Scientist: What is the target?

Colleague: It is a NAC domain-containing protein from Solanum. The site combines helical residues with neighboring loops, offering aromatic and aliphatic side chains, some acidic ones, and exposed backbone.

Scientist: Here is the target sequence: MALSTYEYDRQWKNILPIGFHFVPTDEELDMYLKLKGSNGYIPPGIFTDLDIYEYEPHQLSGFAEKHWNGRMYFFTLSKKKFGNGNKIARNLHSGKGYWKSTQARKDIAKTNNTIGTKTPLAYFKSSPNNSKGKKTSWLMSEYRFPTNSPLLNNEVCKLFI

The starting design is a 76-residue minibinder: SSDEEVVKALEKFLKELEKRGDVSDEALNSFKKLIQLFKDSKNKNFKKFLVLILIQFLTQFGFSSDEIEFVKKYVN

Structure prediction before any mutation:
Amino acid sequence: MALSTYEYDRQWKNILPIGFHFVPTDEELDMYLKLKGSNGYIPPGIFTDLDIYEYEPHQLSGFAEKHWNGRMYFFTLSKKKFGNGNKIARNLHSGKGYWKSTQARKDIAKTNNTIGTKTPLAYFKSSPNNSKGKKTSWLMSEYRFPTNSPLLNNEVCKLFI
Amino acid sequence: SSDEEVVKALEKFLKELEKRGDVSDEALNSFKKLIQLFKDSKNKNFKKFLVLILIQFLTQFGFSSDEIEFVKKYVN
């Protein structure tokens, strides 16, 4: 008999040993992202589906389980920025802040002529009196697998301090 | 690669883990049960997820990317 999605969730979690740590490598995260993007099944609770650009980072911990070392993983979609082709809009919808790259984007692996990438980011809190905003201690690694959509990319975001 | 080929590769890894003195019986049993769940599942997408978990398990126990490459192709 085929198992339902609910039964799969229960069975595989019961099998994991005490001491198993969910600490995927960059390549492994890219593989999860590709699976998610192909309508593959990802059990709930490992990653949280959330539009992270609706929230400041201090709010995000309320939506996700913390894994080993306090890391949280979100699946999100990001908008492609018009006018510059390759730039990603990383502003919060509220205008309260934005994520900015701290280092150059790094290629992870090529899959089906598409290259997954990793971009380290820091959160900047916006202020009317400071056009650049104030850098906070919030850090994120953005893992991206570009789609054919002209407006959206699939992303996994690993949040940490 | 076919389901049968991936199972053979995973069972070979299980034998290698069994030879090691630093892998607990609980971890070995978990790996074995994950292989069995893969065999019992008819859902291809769930099978791919299980293989991703098994790959992460193998990485945690120090298997190289080259050693795991055949299994990684299943998830494609």

Colleague: It meets the target mainly through helices 2 and 3. All the structures and binding outcomes we discuss are predicted by a model, not measured.

Scientist: What does Q56I do, in the binder's helix 3?

Colleague: It is expected to hurt. Glutamine lies against the target's F20, F22, P24 and E28 and hydrogen-bonds to Y32. Isoleucine loses F20 and the hydrogen bond, which suggests that this spot suits a longer side chain with a polar tip.

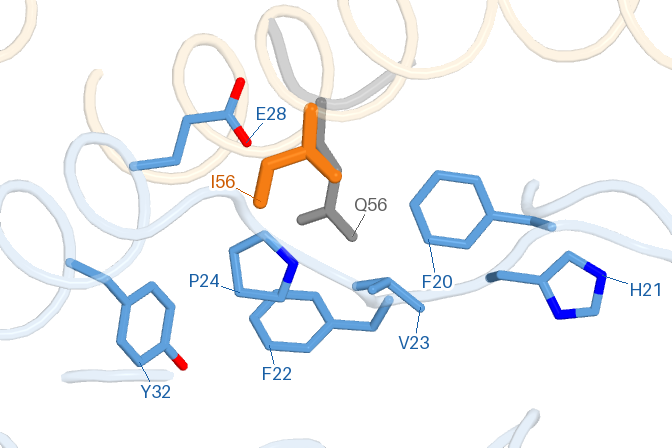
Q56I near the target's F20, F22, P24, E28 and Y32, with the old side chain gray, the new one orange and target residues blue. These views use one predicted model apiece and draw its polar contacts as dashes; the discussion ignores those that don't recur across predictions.

Scientist: And L52A, a turn earlier in that helix?

Colleague: Predicted affinity decreases sharply. Leucine rests against the target's M31 and Y32, while alanine reaches only Y32. Shortening it probably leaves a gap over this hydrophobic patch.

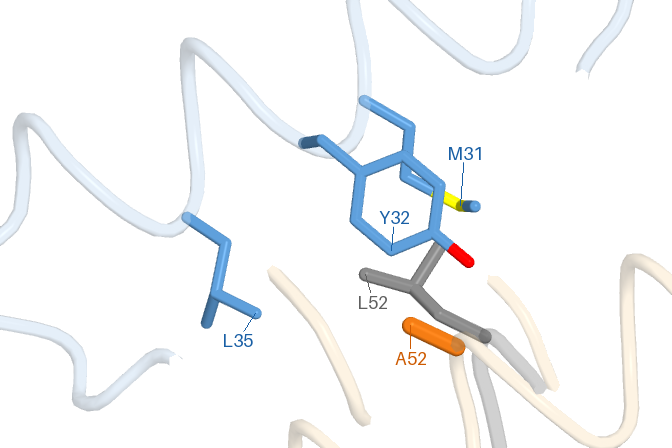
L52A beside the target's M31, Y32 and L35.

Scientist: Suppose L52A comes with K72V, in helix 4?

Colleague: The pair is computed to be strongly unfavorable. Position 52 again loses the target's M31, and valine gives up both lysine's contact with M31 and its salt bridge to E27. Since L52A alone does great damage, the cost of K72V is unclear.

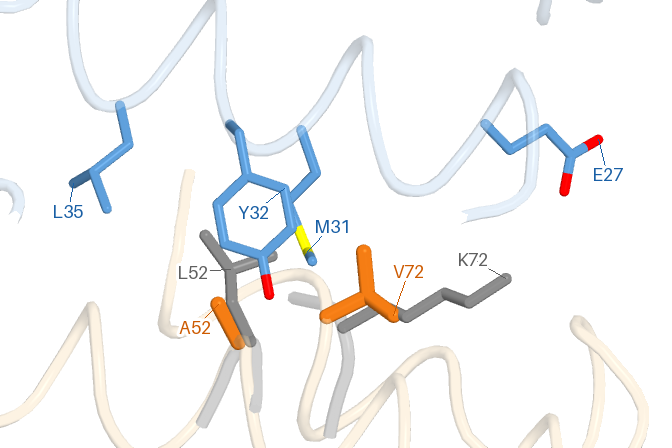
L52A and K72V with the target's E27, M31, Y32 and L35.

Scientist: What about T59R, in helix 3?

Colleague: That is expected to help, and it becomes the working design. Threonine hydrogen-bonds to the target's E28. Arginine forms a salt bridge there, touches T25 and hydrogen-bonds to the backbone of V23, as the binder's Q56 now does too. Its length and positive charge seem to suit an acid lying beside exposed backbone.

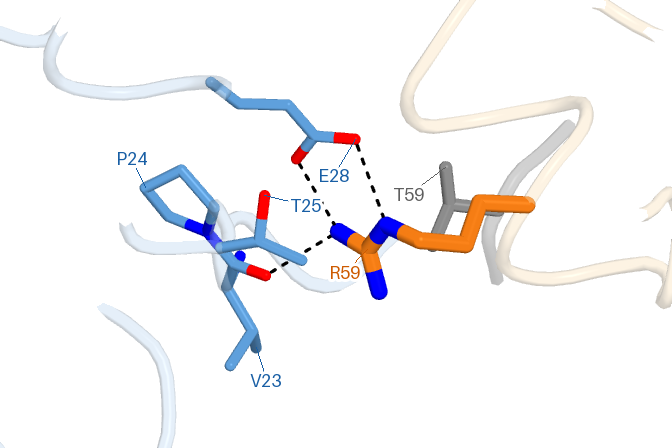
T59R among the target's V23, P24, T25 and E28.

Scientist: How does S41L fare, in the loop after helix 2?

Colleague: Predicted affinity is essentially unchanged. Serine's hydrogen bond to the target's Y8 gives way to nonpolar contact with the same residue, apparently an even trade. The working design keeps serine.

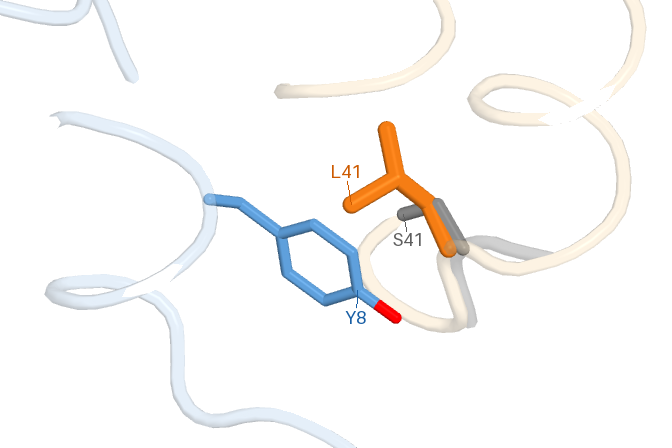
S41L next to the target's Y8.

Scientist: And A27S, in helix 2?

Colleague: It is computed to be neutral and is not kept. Both alanine and serine only graze the target's P17, so the added hydroxyl seems to have little to do.

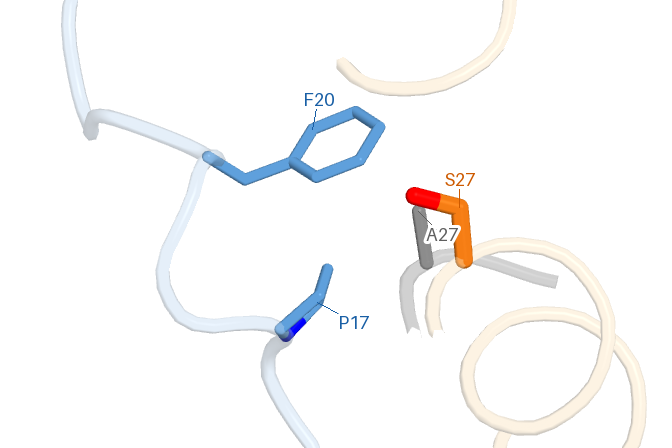
A27S near the target's P17 and F20.

Scientist: What happens with K42M, in the loop before helix 3?

Colleague: No real change in affinity is predicted, so lysine stays. Either side chain touches the target's A2, suggesting that this contact does not need the charge.

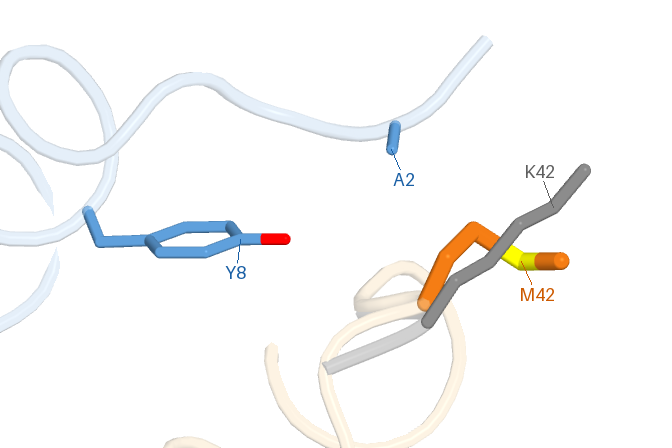
K42M with the target's A2 and Y8.

Scientist: How about K48T and L50Q together, both in helix 3?

Colleague: They are expected neither to help nor to hurt, and are set aside. Threonine keeps lysine's contact with the target's L35. Position 50 moves from brushing W12 to leaning on Y8, while the binder's F46 loses W12 and P43. These shifts may offset each other.

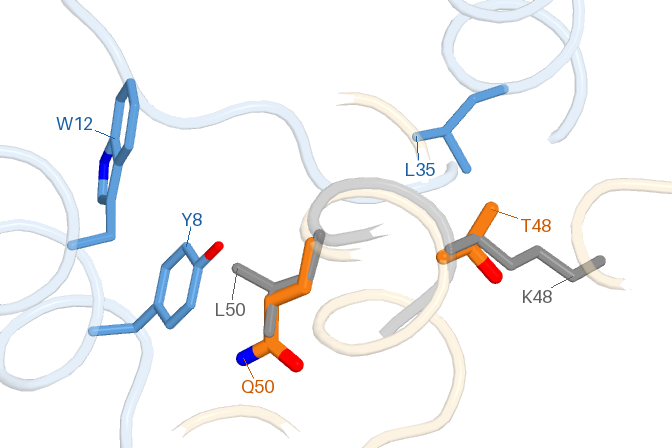
K48T and L50Q near the target's Y8, W12 and L35.

Scientist: What does L52P do?

Colleague: It is computed to be unfavorable. Proline still meets the target's M31 and Y32, so the contacts do not explain the result. It lacks a backbone NH and may strain helix 3, and like alanine it is smaller than leucine. The working design retains L52.

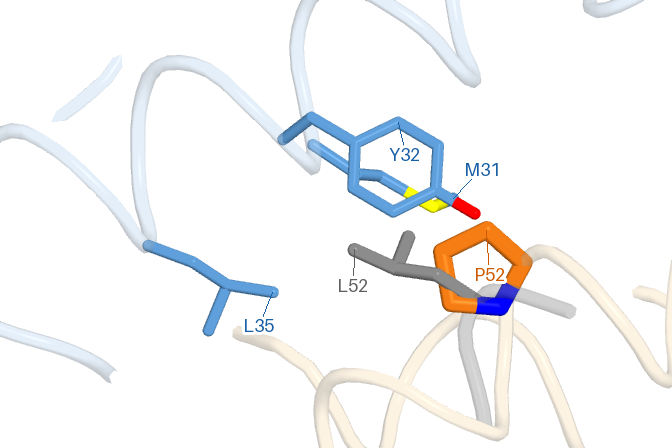
L52P beside the target's M31, Y32 and L35.

Scientist: What about reversing a charge in helix 2 with E26R?

Colleague: Predicted affinity holds steady, and glutamate stays. The contact moves from the target's P17 to neighboring I18. Neither is charged, which may be why either sign is tolerated.

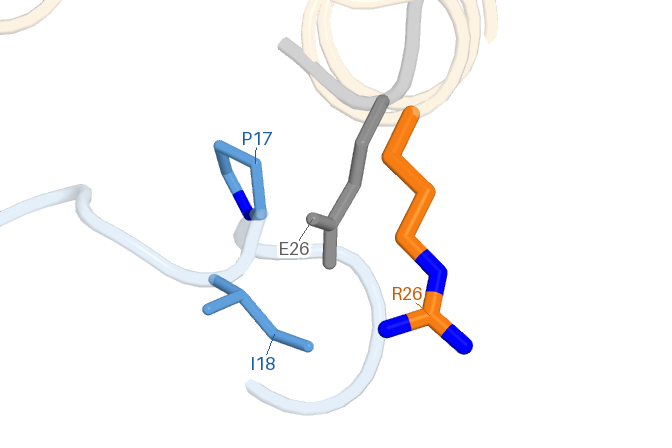
E26R by the target's P17 and I18.

Scientist: And D40K, at the end of that helix?

Colleague: This reversal is computed to be neutral too, and is left out. Aspartate has no lasting contact with the target, and lysine merely skims Y8, so the position appears peripheral.

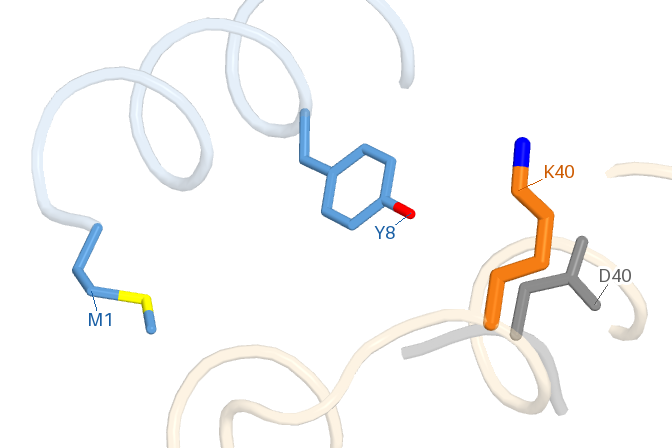
D40K near the target's M1 and Y8.

Scientist: How does Q56E compare with the working design?

Colleague: Little difference in affinity is predicted. Glutamate loses the target's P24 and brings a negative charge near E28, but keeps F20, F22 and the hydrogen bond to V23's backbone. Unlike isoleucine, it preserves glutamine's shape and a polar tip, which may matter more than charge. Q56 remains.

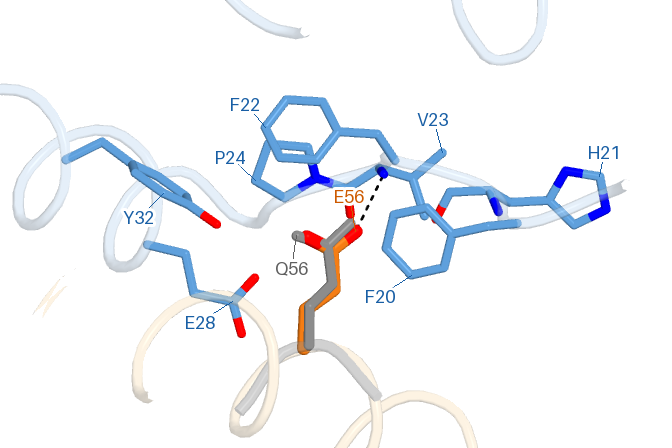
Q56E among the target's F20, F22, V23, P24 and E28.

Scientist: What about L34G in helix 2 with I53D in helix 3?

Colleague: Together they are expected to hurt badly. Glycine abandons leucine's contact with the target's I15. Isoleucine lightly touches W12, L16, F22, Y32 and I46, a largely hydrophobic pocket, and aspartate instead hydrogen-bonds to Y8, W12 and Y32. Those bonds may not repay the cost of burying a charge, and glycine may loosen helix 2. The two effects cannot be separated, and neither mutation is kept.

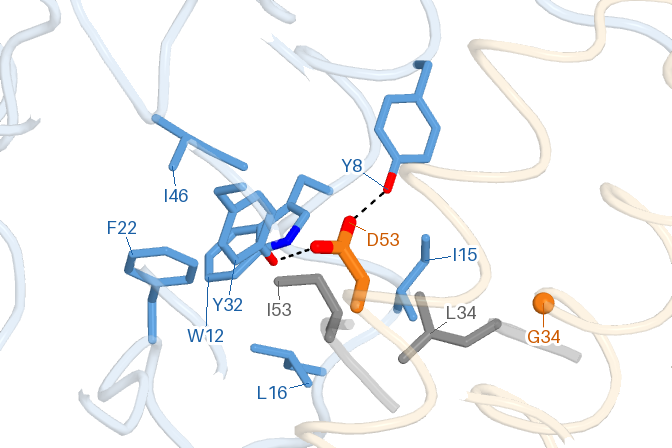
L34G and I53D with the target's Y8, W12, I15, L16, F22, Y32 and I46.

Scientist: And F46L, early in helix 3?

Colleague: Predicted affinity is about the same. Phenylalanine touches the target's Y8, W12 and P43, and leucine only Y8, so the ring's wider reach seems dispensable here. The working design still carries F46.

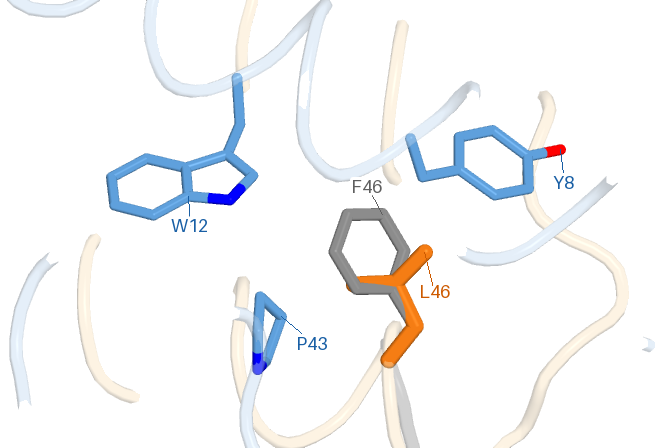
F46L near the target's Y8, W12 and P43.

Scientist: What does a larger ring do, with F57W in the same helix?

Colleague: It is expected to make no appreciable difference and is not adopted. Both rings lie against the target's P17 and F20, so the extra bulk appears to fit without adding much.

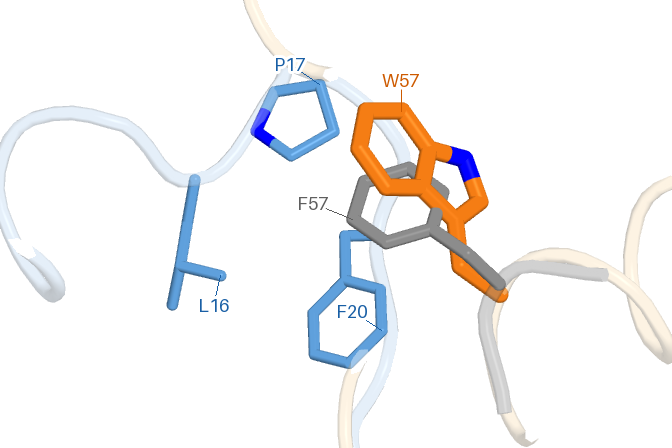
F57W beside the target's L16, P17 and F20.

Scientist: How do N45F and Q60N fare, toward opposite ends of helix 3?

Colleague: Predicted affinity increases, and both join T59R in the working design. At position 45, asparagine only brushes the target's L35 and N39, whereas phenylalanine settles against L35, S38 and N39. At position 60, the shorter amide makes less contact with H21 but keeps the hydrogen bond to its backbone. The ring's broader coverage is a plausible cause, though neither mutation appears alone to confirm it.

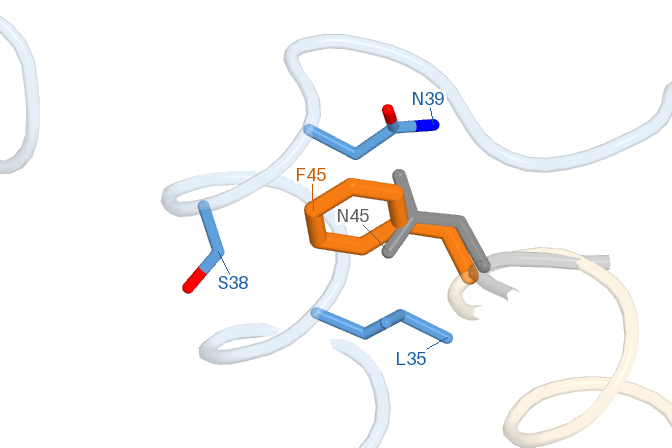
N45F with the target's L35, S38 and N39.

Scientist: What about F46Q with Q56H?

Colleague: That combination is computed to be unfavorable, so the working design stands. In it, F46 touches the target's Y6, E7 and P43. Glutamine there trades these for Y8, including a backbone hydrogen bond. Histidine at 56 keeps F20 and V23 and adds H21, F22 and P24, with a hydrogen bond to H21's backbone. More contact is evidently no guarantee. Losing a hydrophobic residue at 46 or fitting a rigid ring at 56 could be responsible.

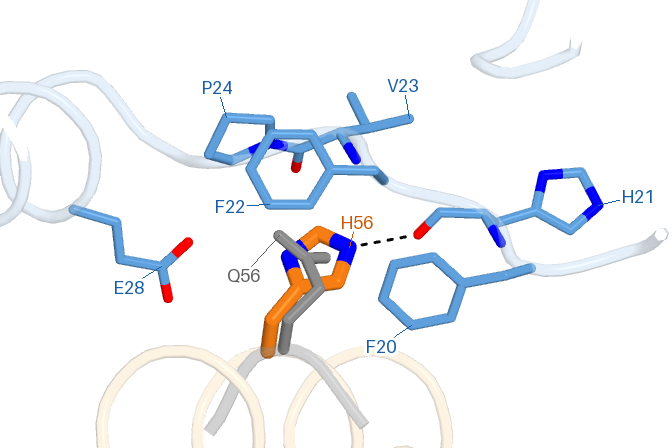
Q56H among the target's F20, H21, F22, V23, P24 and E28.

Scientist: And R59L?

Colleague: A large decrease in affinity is predicted, so arginine stays. Leucine can form neither the salt bridge to the target's E28 nor the hydrogen bond to V23's backbone, and hardly reaches E28 at all. Taken with the threonine comparison, this points to a preference for a long, positively charged hydrogen-bond donor.

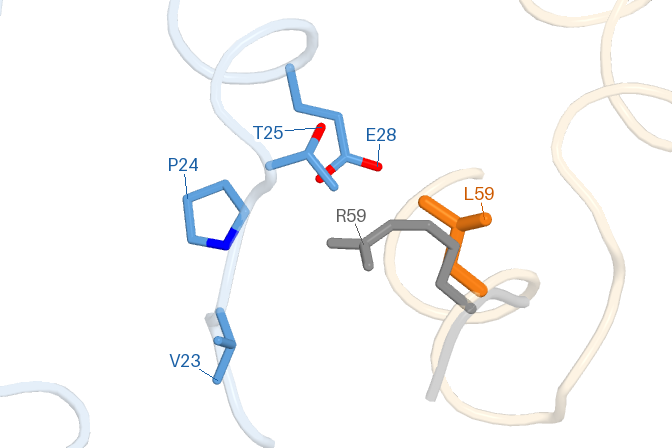
R59L near the target's V23, P24, T25 and E28.

Scientist: What does E26Y do?

Colleague: It is computed to be neutral and is not carried forward. Tyrosine keeps the contact with the target's P17 but loses the hydrogen bond to I18's backbone. As with arginine here, the side chain's identity seems to matter little.

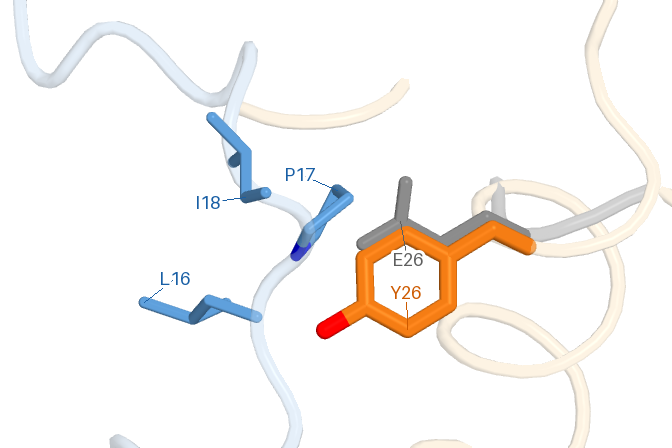
E26Y beside the target's L16, P17 and I18.

Scientist: Which design is best overall?

Colleague: The one carrying N45F, T59R and Q60N. Its predicted affinity is far higher than the starting design's, and its interface is modelled with confidence.

Its sequence is: SSDEEVVKALEKFLKELEKRGDVSDEALNSFKKLIQLFKDSKNKFFKKFLVLILIQFLRNFGFSSDEIEFVKKYVN

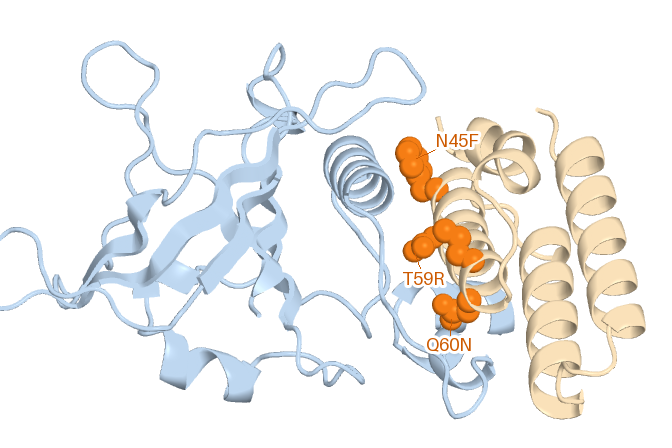
The final complex, with the target pale blue, the binder pale orange and the side chains that differ from the start as orange spheres.

Scientist: So what does this target want from a binder?

Colleague: The predictions favor an intact helix 3 with both hydrophobic and polar anchors. The clearest preferences are leucine at binder position 52, against the target's M31 and Y32, and arginine at 59, pairing with E28 and the backbone of V23. Position 56 favors glutamine or the similarly shaped glutamate beside F20 and V23.

Paired mutations give less certain support to phenylalanine at 45 over the target's L35, S38 and N39, with asparagine at 60 by H21's backbone, and to hydrophobic residues at 34 and 53 facing I15 and W12. Position 57 accepts phenylalanine or tryptophan against P17 and F20, and position 46 phenylalanine or leucine. Binder positions 26, 27, 40, 41 and 42 tolerate the substitutions tried.

The predictions argue against alanine or proline at 52, isoleucine at 56 and leucine at 59. They also disfavor glutamine at 46 combined with histidine at 56, and glycine at 34 combined with an acid at 53, even though both pairs bring new hydrogen bonds.